The target was a lipoprotein.

Target sequence: MKGKILLLLLLMAGCVNATPPSKLNTCAAWMETYQQFHPDDKDTSILLSDFEGELKRLDLFSVDQIENALDLPMMLTAADNSPQTKKDLMYCRGIAQDFVGVSK

Starting binder sequence: GTVRVRFLIYDPDDPDDPDRIDAEIDLDTLAATVIRSNLDEPVVPAAIRLDDGLFIAVRGRNKRGRVRRAAPRLSPAAIAAGSVTVERRLRSQ

Predicted complex (target, then binder):
């Protein structure tokens, strides 16, 4: 077994449009909070599942890491309905396009 | 006046010792005071008045070093009652 090949494959995965785990954790935490405060926004229920599903597909799902990923300012924007709230939502929606095969 | 809020955060992998924060919110200034907690350095920023209640957030680290947070909305009825308990149940891994 060539350990160099395994290391190279890991580096190639990082270079080939892989969404960083930190962005997956942050958007999962943000979407969870957002849904609590915007229960009528049915389109976003799919986004949380998308982020959690990708974390699980990568064997990276961790409740502790998702809890750690959101600071107080981001909790507040998720609970609000401001221009910054919409900007954060669009950011996470765009990240989801990196791993979801169909854009909507 | 004031409203007291107890946050309870349950980790299904540690069900006998939920993370706890007791806070008191001054309804005139919206300042929050931590009364009691089993978290290290809990942070409860000033509440934000909504059309139909208050937004309150908490964040801290438990004794295992793990971040815990909650961000409930308190209804006018809960505020009028003077105290409320908010529960959040984490998913198991």
């Amino acid at each position: 077994m060539k350990g160099k090949i395994l290391l190279l494959l890991l580096l190639m995965a990082g270079c080939v449009n892989a969404t960083p785990p930190s962005k997956l954790n942050t958007c999962a935490a943000w979407m969870e909070t957002y849904q609590q405060f915007h229960p009528d926004d049915k389109d976003t229920s799919i986004l949380l599942s998308d982020f959690e599903g990708e974390l699980k597909r990568l064997d990276l799902f961790s409740v502790d890491q998702i809890e750690n990923a959101l600071d107080l300012p981001m909790m507040l924007t998720a609970a609000d309905n401001s221009p910054q709230t919409k900007k954060d939502l669009m950011y996470c929606r765009g990240i989801a396009q990196d791993f979801v095969g169909v854009s909507k | 006046g004031t409203v007291r809020v107890r946050f309870l955060i349950y980790d299904p992998d540690d069900p006998d010792d939920p993370d706890r924060i007791d806070a008191e919110i001054d309804l005139d200034t919206l300042a929050a005071t931590v009364i009691r907690s089993n978290l290290d350095e809990p942070v409860v920023p000033a509440a934000i008045r909504l059309d139909d209640g208050l937004f309150i957030a908490v964040r801290g680290r438990n004794k295992r070093g793990r971040v815990r947070r909650a961000a409930p909305r308190l209804s006018p009825a809960a505020i009028a009652a003077g105290s409320v308990t908010v529960e959040r149940r984490l998913r198991s891994q």

All structures and binding outcomes described here were predicted by computation, and none was measured.

The first mutant, R69N, was predicted to bind far worse than the starting design, which served as the reference. From strand 6 of the binder, R69 had formed a salt bridge with target E67, hydrogen-bonded to the backbone of I66 and E67, and lain against E67, L70 and M75. With asparagine there, the binder could not be placed reliably. A short, neutral amide probably could not supply the same combination of reach, charge and nonpolar surface.

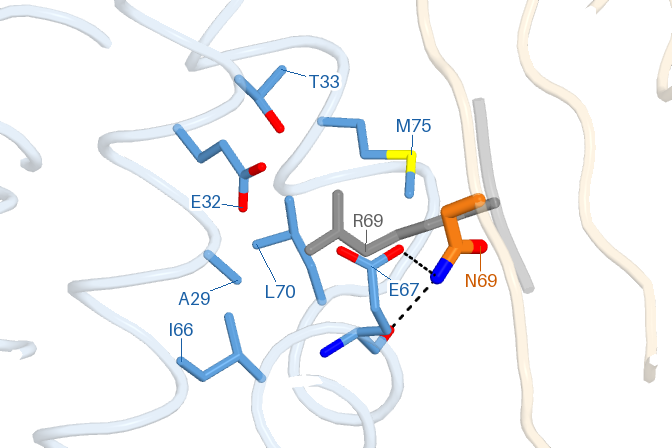
Binder mutation R69N, with the old side chain in gray, the new one in orange, and target residues including I66, E67, L70 and M75 in blue. These views use one predicted model apiece and draw its polar contacts as dashes; only those that persist from model to model count as bonds in the text.

L90V left predicted binding about the same. In a loop near the binder's C-terminus, leucine had touched target V63 and E67, whereas the shorter valine reached only E67. Elsewhere, binder R59 gained a hydrogen bond to target N68, and binder R69 a salt bridge with target E32. These gains may have offset the lost packing. The mutation was not kept.

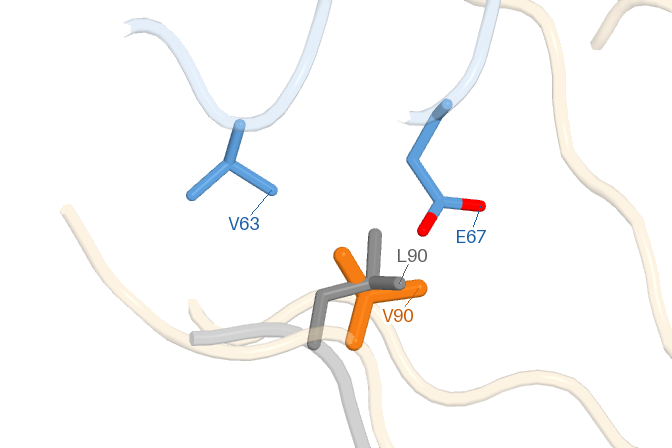
Binder mutation L90V beside target V63 and E67.

The R66A mutant was predicted to bind better. The arginine, on strand 6, had rested against target D64 and formed a salt bridge with it. Alanine kept the contact without the charge pairing, and binder R59 came to lie against target D71. The salt bridge was apparently dispensable, perhaps because it did little to repay the cost of ordering and desolvating a long side chain. This mutant became the reference.

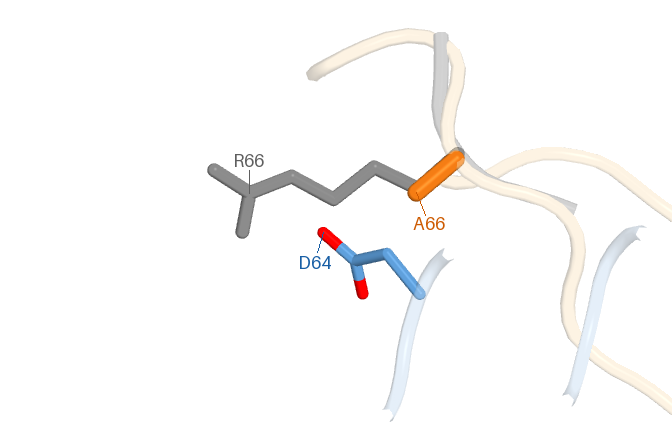
Binder mutation R66A beside target D64.

With S92N, predicted binding was far worse. Serine and asparagine alike only grazed target F61 and V63 from the binder's terminal loop, so the local contacts did not explain the result. The differences lay farther away, where binder V43 left target L72 and binder R59 lost its hydrogen bonds to the backbone of target N68 and L70.

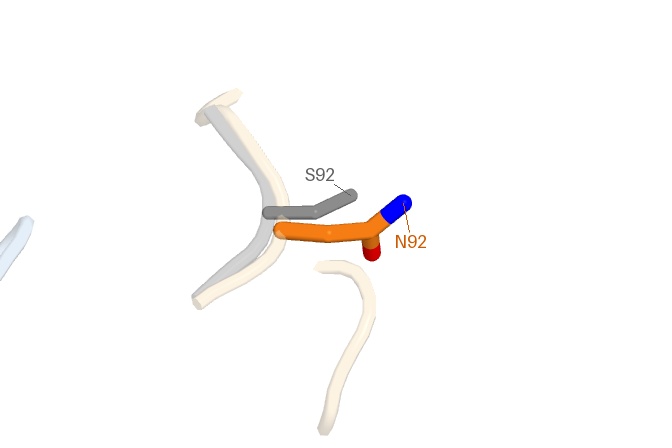
Binder mutation S92N, with no target residue near enough to be drawn.

The I48A mutant was predicted to bind much worse than the reference. Isoleucine on strand 4 had met L76 on a target helix, while alanine made no lasting contact. Binder V43 again parted from target L72, as did binder R59 from the backbone of target N68 and L70. The larger hydrophobic side chain may have helped to seat this part of the binder's sheet against the target.

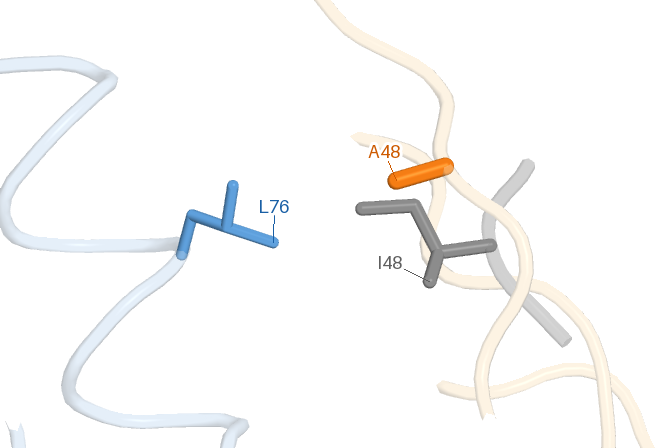
Binder mutation I48A beside target L76.

S92R made no appreciable difference to predicted binding, and serine was retained. Where serine had brushed target F61 and V63, arginine brushed only F61. Such a marginal position might be expected to tolerate substitution, yet asparagine had fared badly there. Since the larger arginine was accepted, size alone could not account for that contrast.

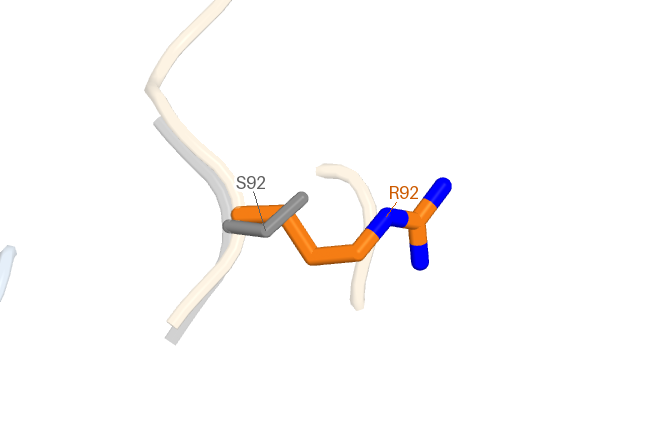
Binder mutation S92R, with no target residue close enough to appear.

For R68H, the prediction was far worse binding. Binder R68, on strand 6, had formed a salt bridge with target D64, and the histidine mutant yielded no dependable model of the complex. Histidine is shorter and mostly uncharged at neutral pH, so it probably could not sustain the pairing. Comparison with R66A suggested that arginines sharing an acidic partner can differ greatly in importance.

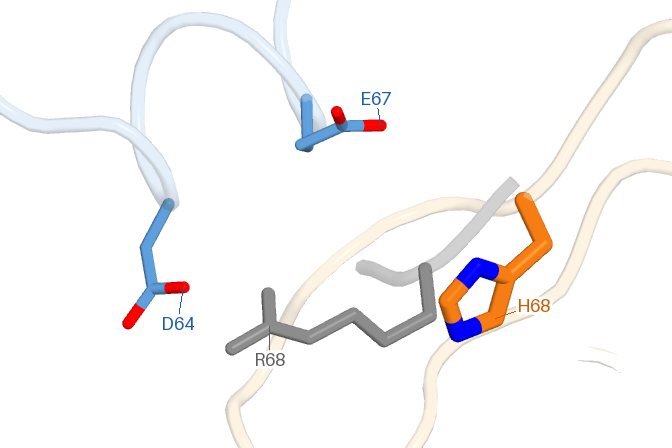
Binder mutation R68H near target D64 and E67.

A57F was predicted to make binding much worse. The alanine on strand 5 had made only glancing contact with target L72 and M75, and with phenylalanine the binder's position became uncertain. Although leucine and methionine are chemically suitable neighbours for an aromatic ring, there was probably too little room for one between the strand and the target helix.

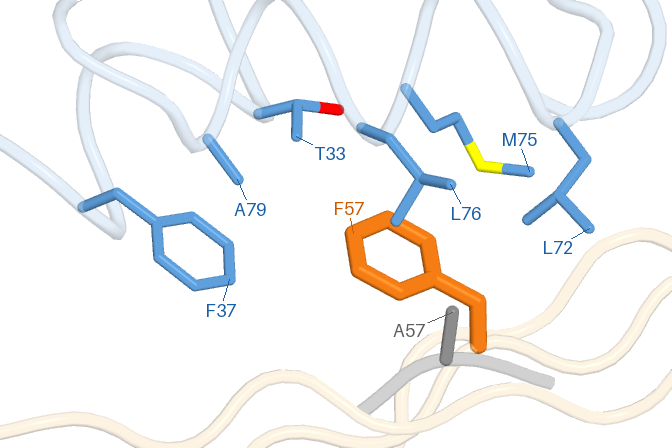
Binder mutation A57F among target residues including F37, L72, M75 and L76.

The charge reversal R91E gave a mutant predicted to bind far worse. From the terminal loop, binder R91 had leaned on target E52 and formed a salt bridge with it. No convincing complex emerged with glutamate. The likely cause was that an attraction had become a repulsion, with a carboxylate now facing an acidic part of the target.

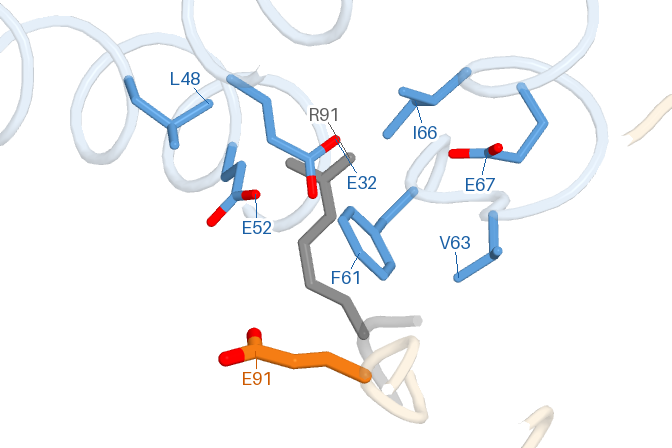
Binder mutation R91E, laid onto the reference's pose, near target residues including E32, E52, F61 and E67.

Modelled binding was much worse for R73Q. The arginine, on strand 6, had lain against target F37 and hydrogen-bonded to its backbone, whereas the mutant had no well-defined placement. Glutamine can also donate hydrogen bonds, but it may have lacked the length or the broad, charged end that suits arginine to an aromatic neighbour.

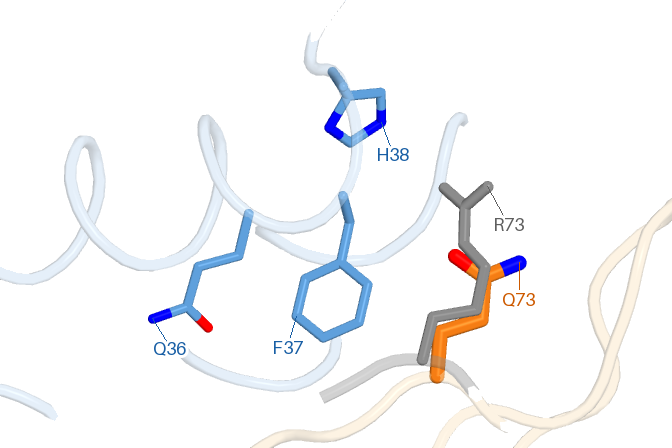
Binder mutation R73Q beside target Q36, F37 and H38.

The R69A mutant was predicted to bind far worse, and its position on the target was unresolved. A methyl group could replace neither the arginine's salt bridge with target E67 nor its hydrogen bonds to the backbone of I66 and E67, and it offered little surface to L70 and M75. Together with R69N, this pointed to the loss of arginine as the cause, more than to any peculiarity of asparagine.

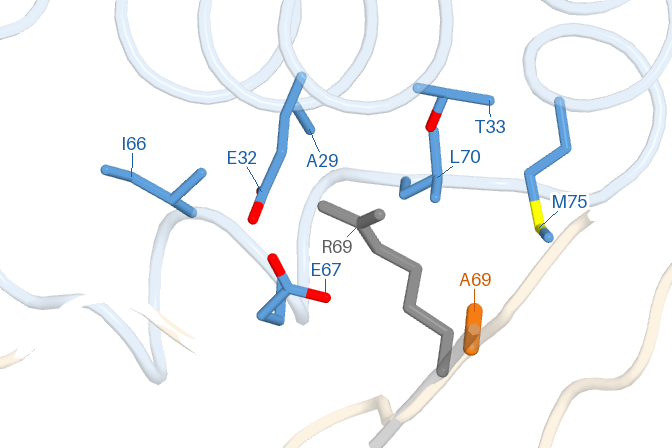
Binder mutation R69A among target residues including I66, E67, L70 and M75.

R88H led to much worse predicted binding. On strand 7, binder R88 had formed salt bridges with target E32 and E67, linking helices that lie far apart in the sequence. The histidine mutant could not be docked with any certainty. Its compact, largely neutral ring was presumably a poor substitute for a long cation between these carboxylates.

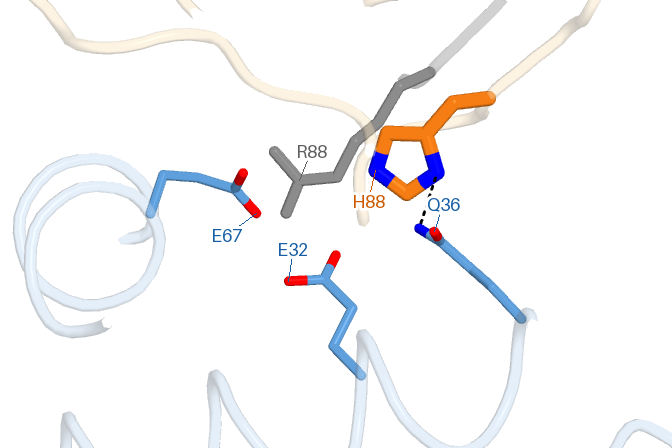
Binder mutation R88H near target E32, Q36 and E67.

With F55A, the binder was predicted to bind better. Phenylalanine on strand 5 had contacted target F37, L76 and A79, of which alanine kept only F37. In exchange, binder P45 met target L76, binder L50 met target D80, and binder R69 gained a hydrogen bond to target T33, although binder R59 lost its bond to the backbone of target N68. Removing the ring may have let the surrounding surfaces settle together. F55A joined R66A in the reference.

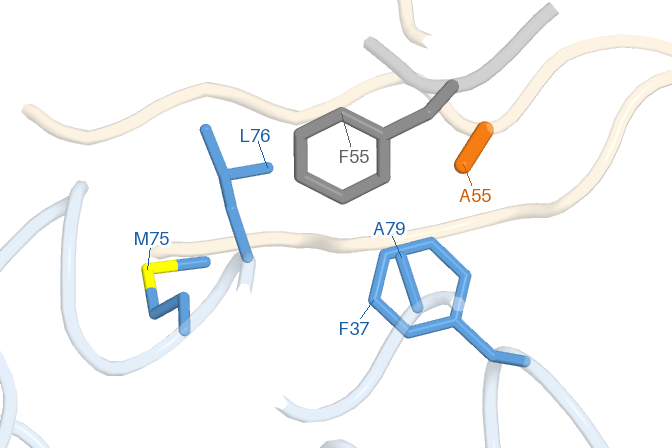
Binder mutation F55A beside target F37, M75, L76 and A79.

The Q93D mutant was predicted to bind far worse than this reference. The binder's terminal glutamine had rested on target V63, and aspartate kept that contact while adding a hydrogen bond to the V63 backbone. Binder R73 also gained a bond to the backbone of target F37, but packing was lost between binder L50 and target D80 and between binder A71 and target Q36. Those losses, or the extra negative charge near an acidic surface, may have outweighed the new bonds.

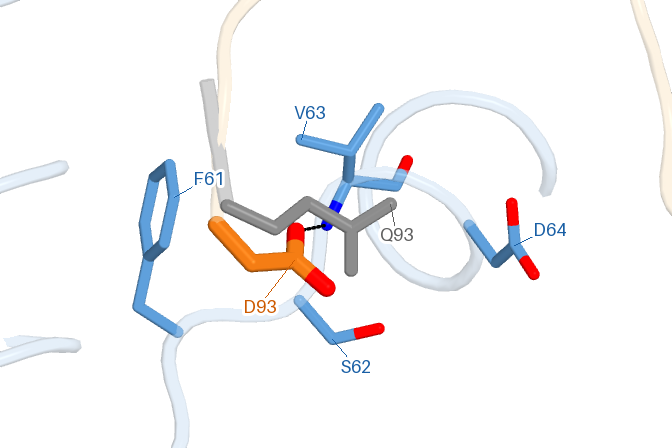
Binder mutation Q93D near target F61, S62, V63 and D64.

Predicted binding was far worse with R88T, for which no reliable complex was obtained. Threonine is well suited to a strand, but it is short and neutral and could not reproduce the arginine's salt bridges with target E32 and E67. As with histidine, the result suggested that this position needed a positive charge held well out from the binder's backbone.

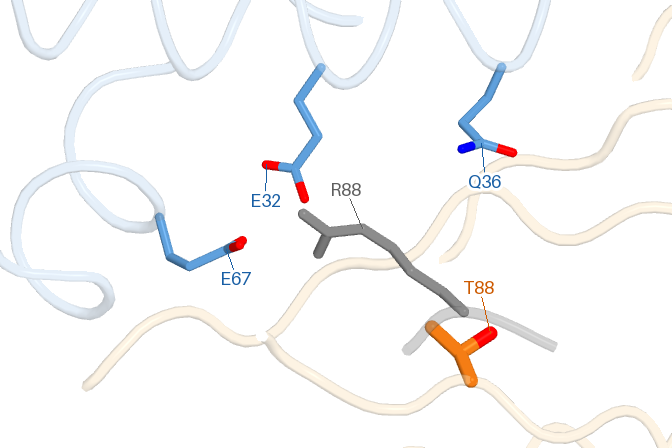
Binder mutation R88T near target E32, Q36 and E67.

R69K produced a mutant predicted to bind much worse. In the reference, binder R69 paired with target E32 and E67, hydrogen-bonded to T33 and to the backbone of I66 and E67, and lay against E67 and M75. Lysine preserved the charge, yet the binding arrangement became uncertain. The site therefore seemed to depend on the flat guanidinium group, which spreads hydrogen-bond donors over a wider span than lysine's amino group can cover.

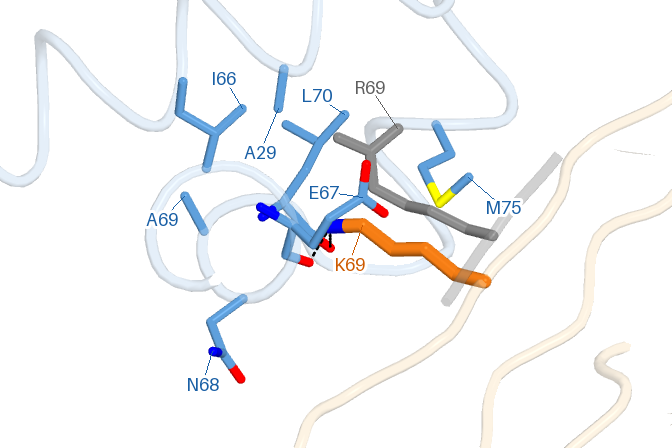
Binder mutation R69K among target residues including A29, I66, E67 and M75.

The A71R mutant was predicted to bind far worse. Alanine on strand 6 had fitted against target Q36 and F37, with its own backbone hydrogen-bonded to Q36. Arginine left the binder without a credible placement. Where the main chain approached the target so closely, a long side chain probably could not be accommodated, whatever the appeal of its charge.

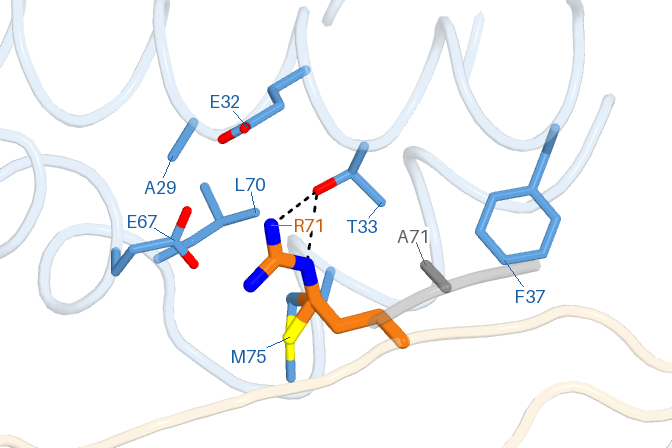
Binder mutation A71R among target residues including E32, T33, F37 and M75.

For P72V, better binding was predicted. Both proline and valine only skimmed target Q36 and F37, so direct contact did not explain the gain. Elsewhere, binder R69 gained packing against target A29, and binder R88 against target Q36. Binder V44 took over from V43 and P45 at target L72, and binder P45 also left target L76. Valine favors strand geometry more than proline does and may have let strand 6 adjust. The mutation was carried into the reference.

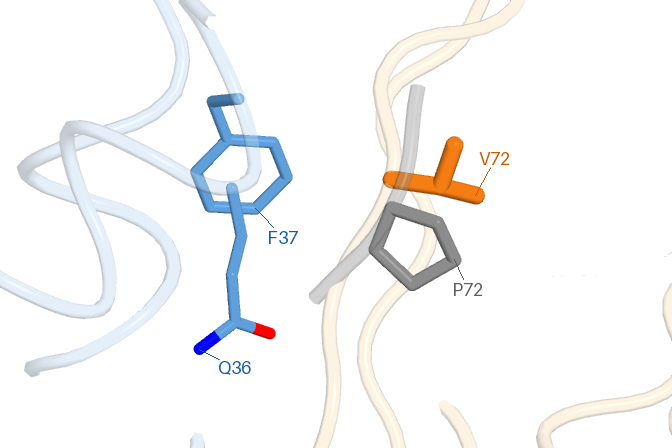
Binder mutation P72V beside target Q36 and F37.

The V44M mutant was predicted to bind about as well as the reference. Valine on strand 4 had sat against target L72, whereas the longer, more flexible methionine made only faint contact with it. That this loosening mattered so little suggested a minor role for the contact. Valine was retained.

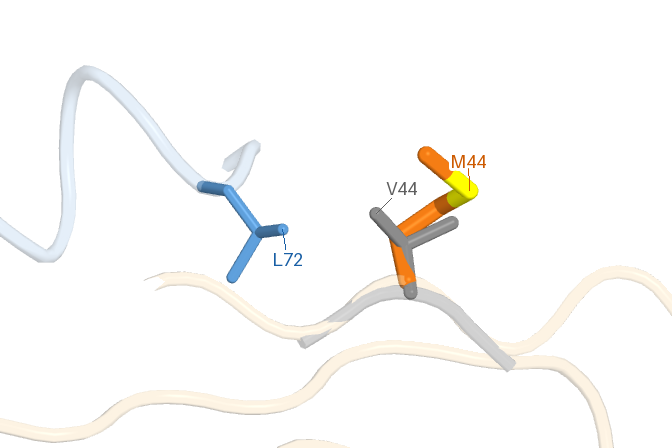
Binder mutation V44M beside target L72.

The best design in the series combined F55A, R66A and P72V. It was predicted to bind far better than the starting design, and its interface was modelled with confidence.

Final binder sequence: GTVRVRFLIYDPDDPDDPDRIDAEIDLDTLAATVIRSNLDEPVVPAAIRLDDGLAIAVRGRNKRGAVRRAAVRLSPAAIAAGSVTVERRLRSQ

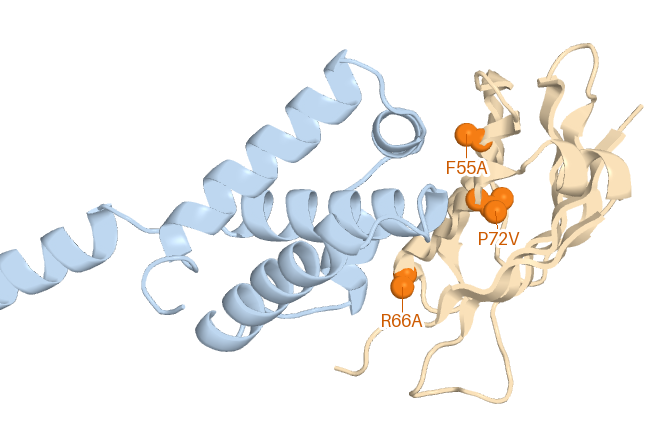
The whole final complex, with the target in pale blue, the binder in pale orange, and the side chains changed by F55A, R66A and P72V as orange spheres.

Overall, the predictions favored a binder that met the target's acidic residues with well-placed arginines. Binder R69 was central, joining salt bridges at target E32 and E67 to hydrogen bonding and nonpolar packing, and even lysine did not replace it. Binder R88 engaged the same glutamates, while R68 paired with target D64 and R91 with target E52. Arginine was also preferred to glutamine at binder position 73, against target F37. Positive charge was not useful everywhere, however, since alanine was preferred at binder positions 66 and 71.

Against the nonpolar surface formed by target F37, L72, M75 and L76, the predictions favored side chains matched to the apparent space: isoleucine at binder position 48 to reach the target, and alanine at 55, 57 and 71. Valine was preferred to proline at binder position 72, while positions 44 and 90 each tolerated another hydrophobic residue. The binder changes to avoid were replacing the key arginines, adding bulk at 55, 57 or 71, trimming I48, placing acidic residues at 91 or 93 and, for reasons the local contacts left unclear, putting asparagine at 92.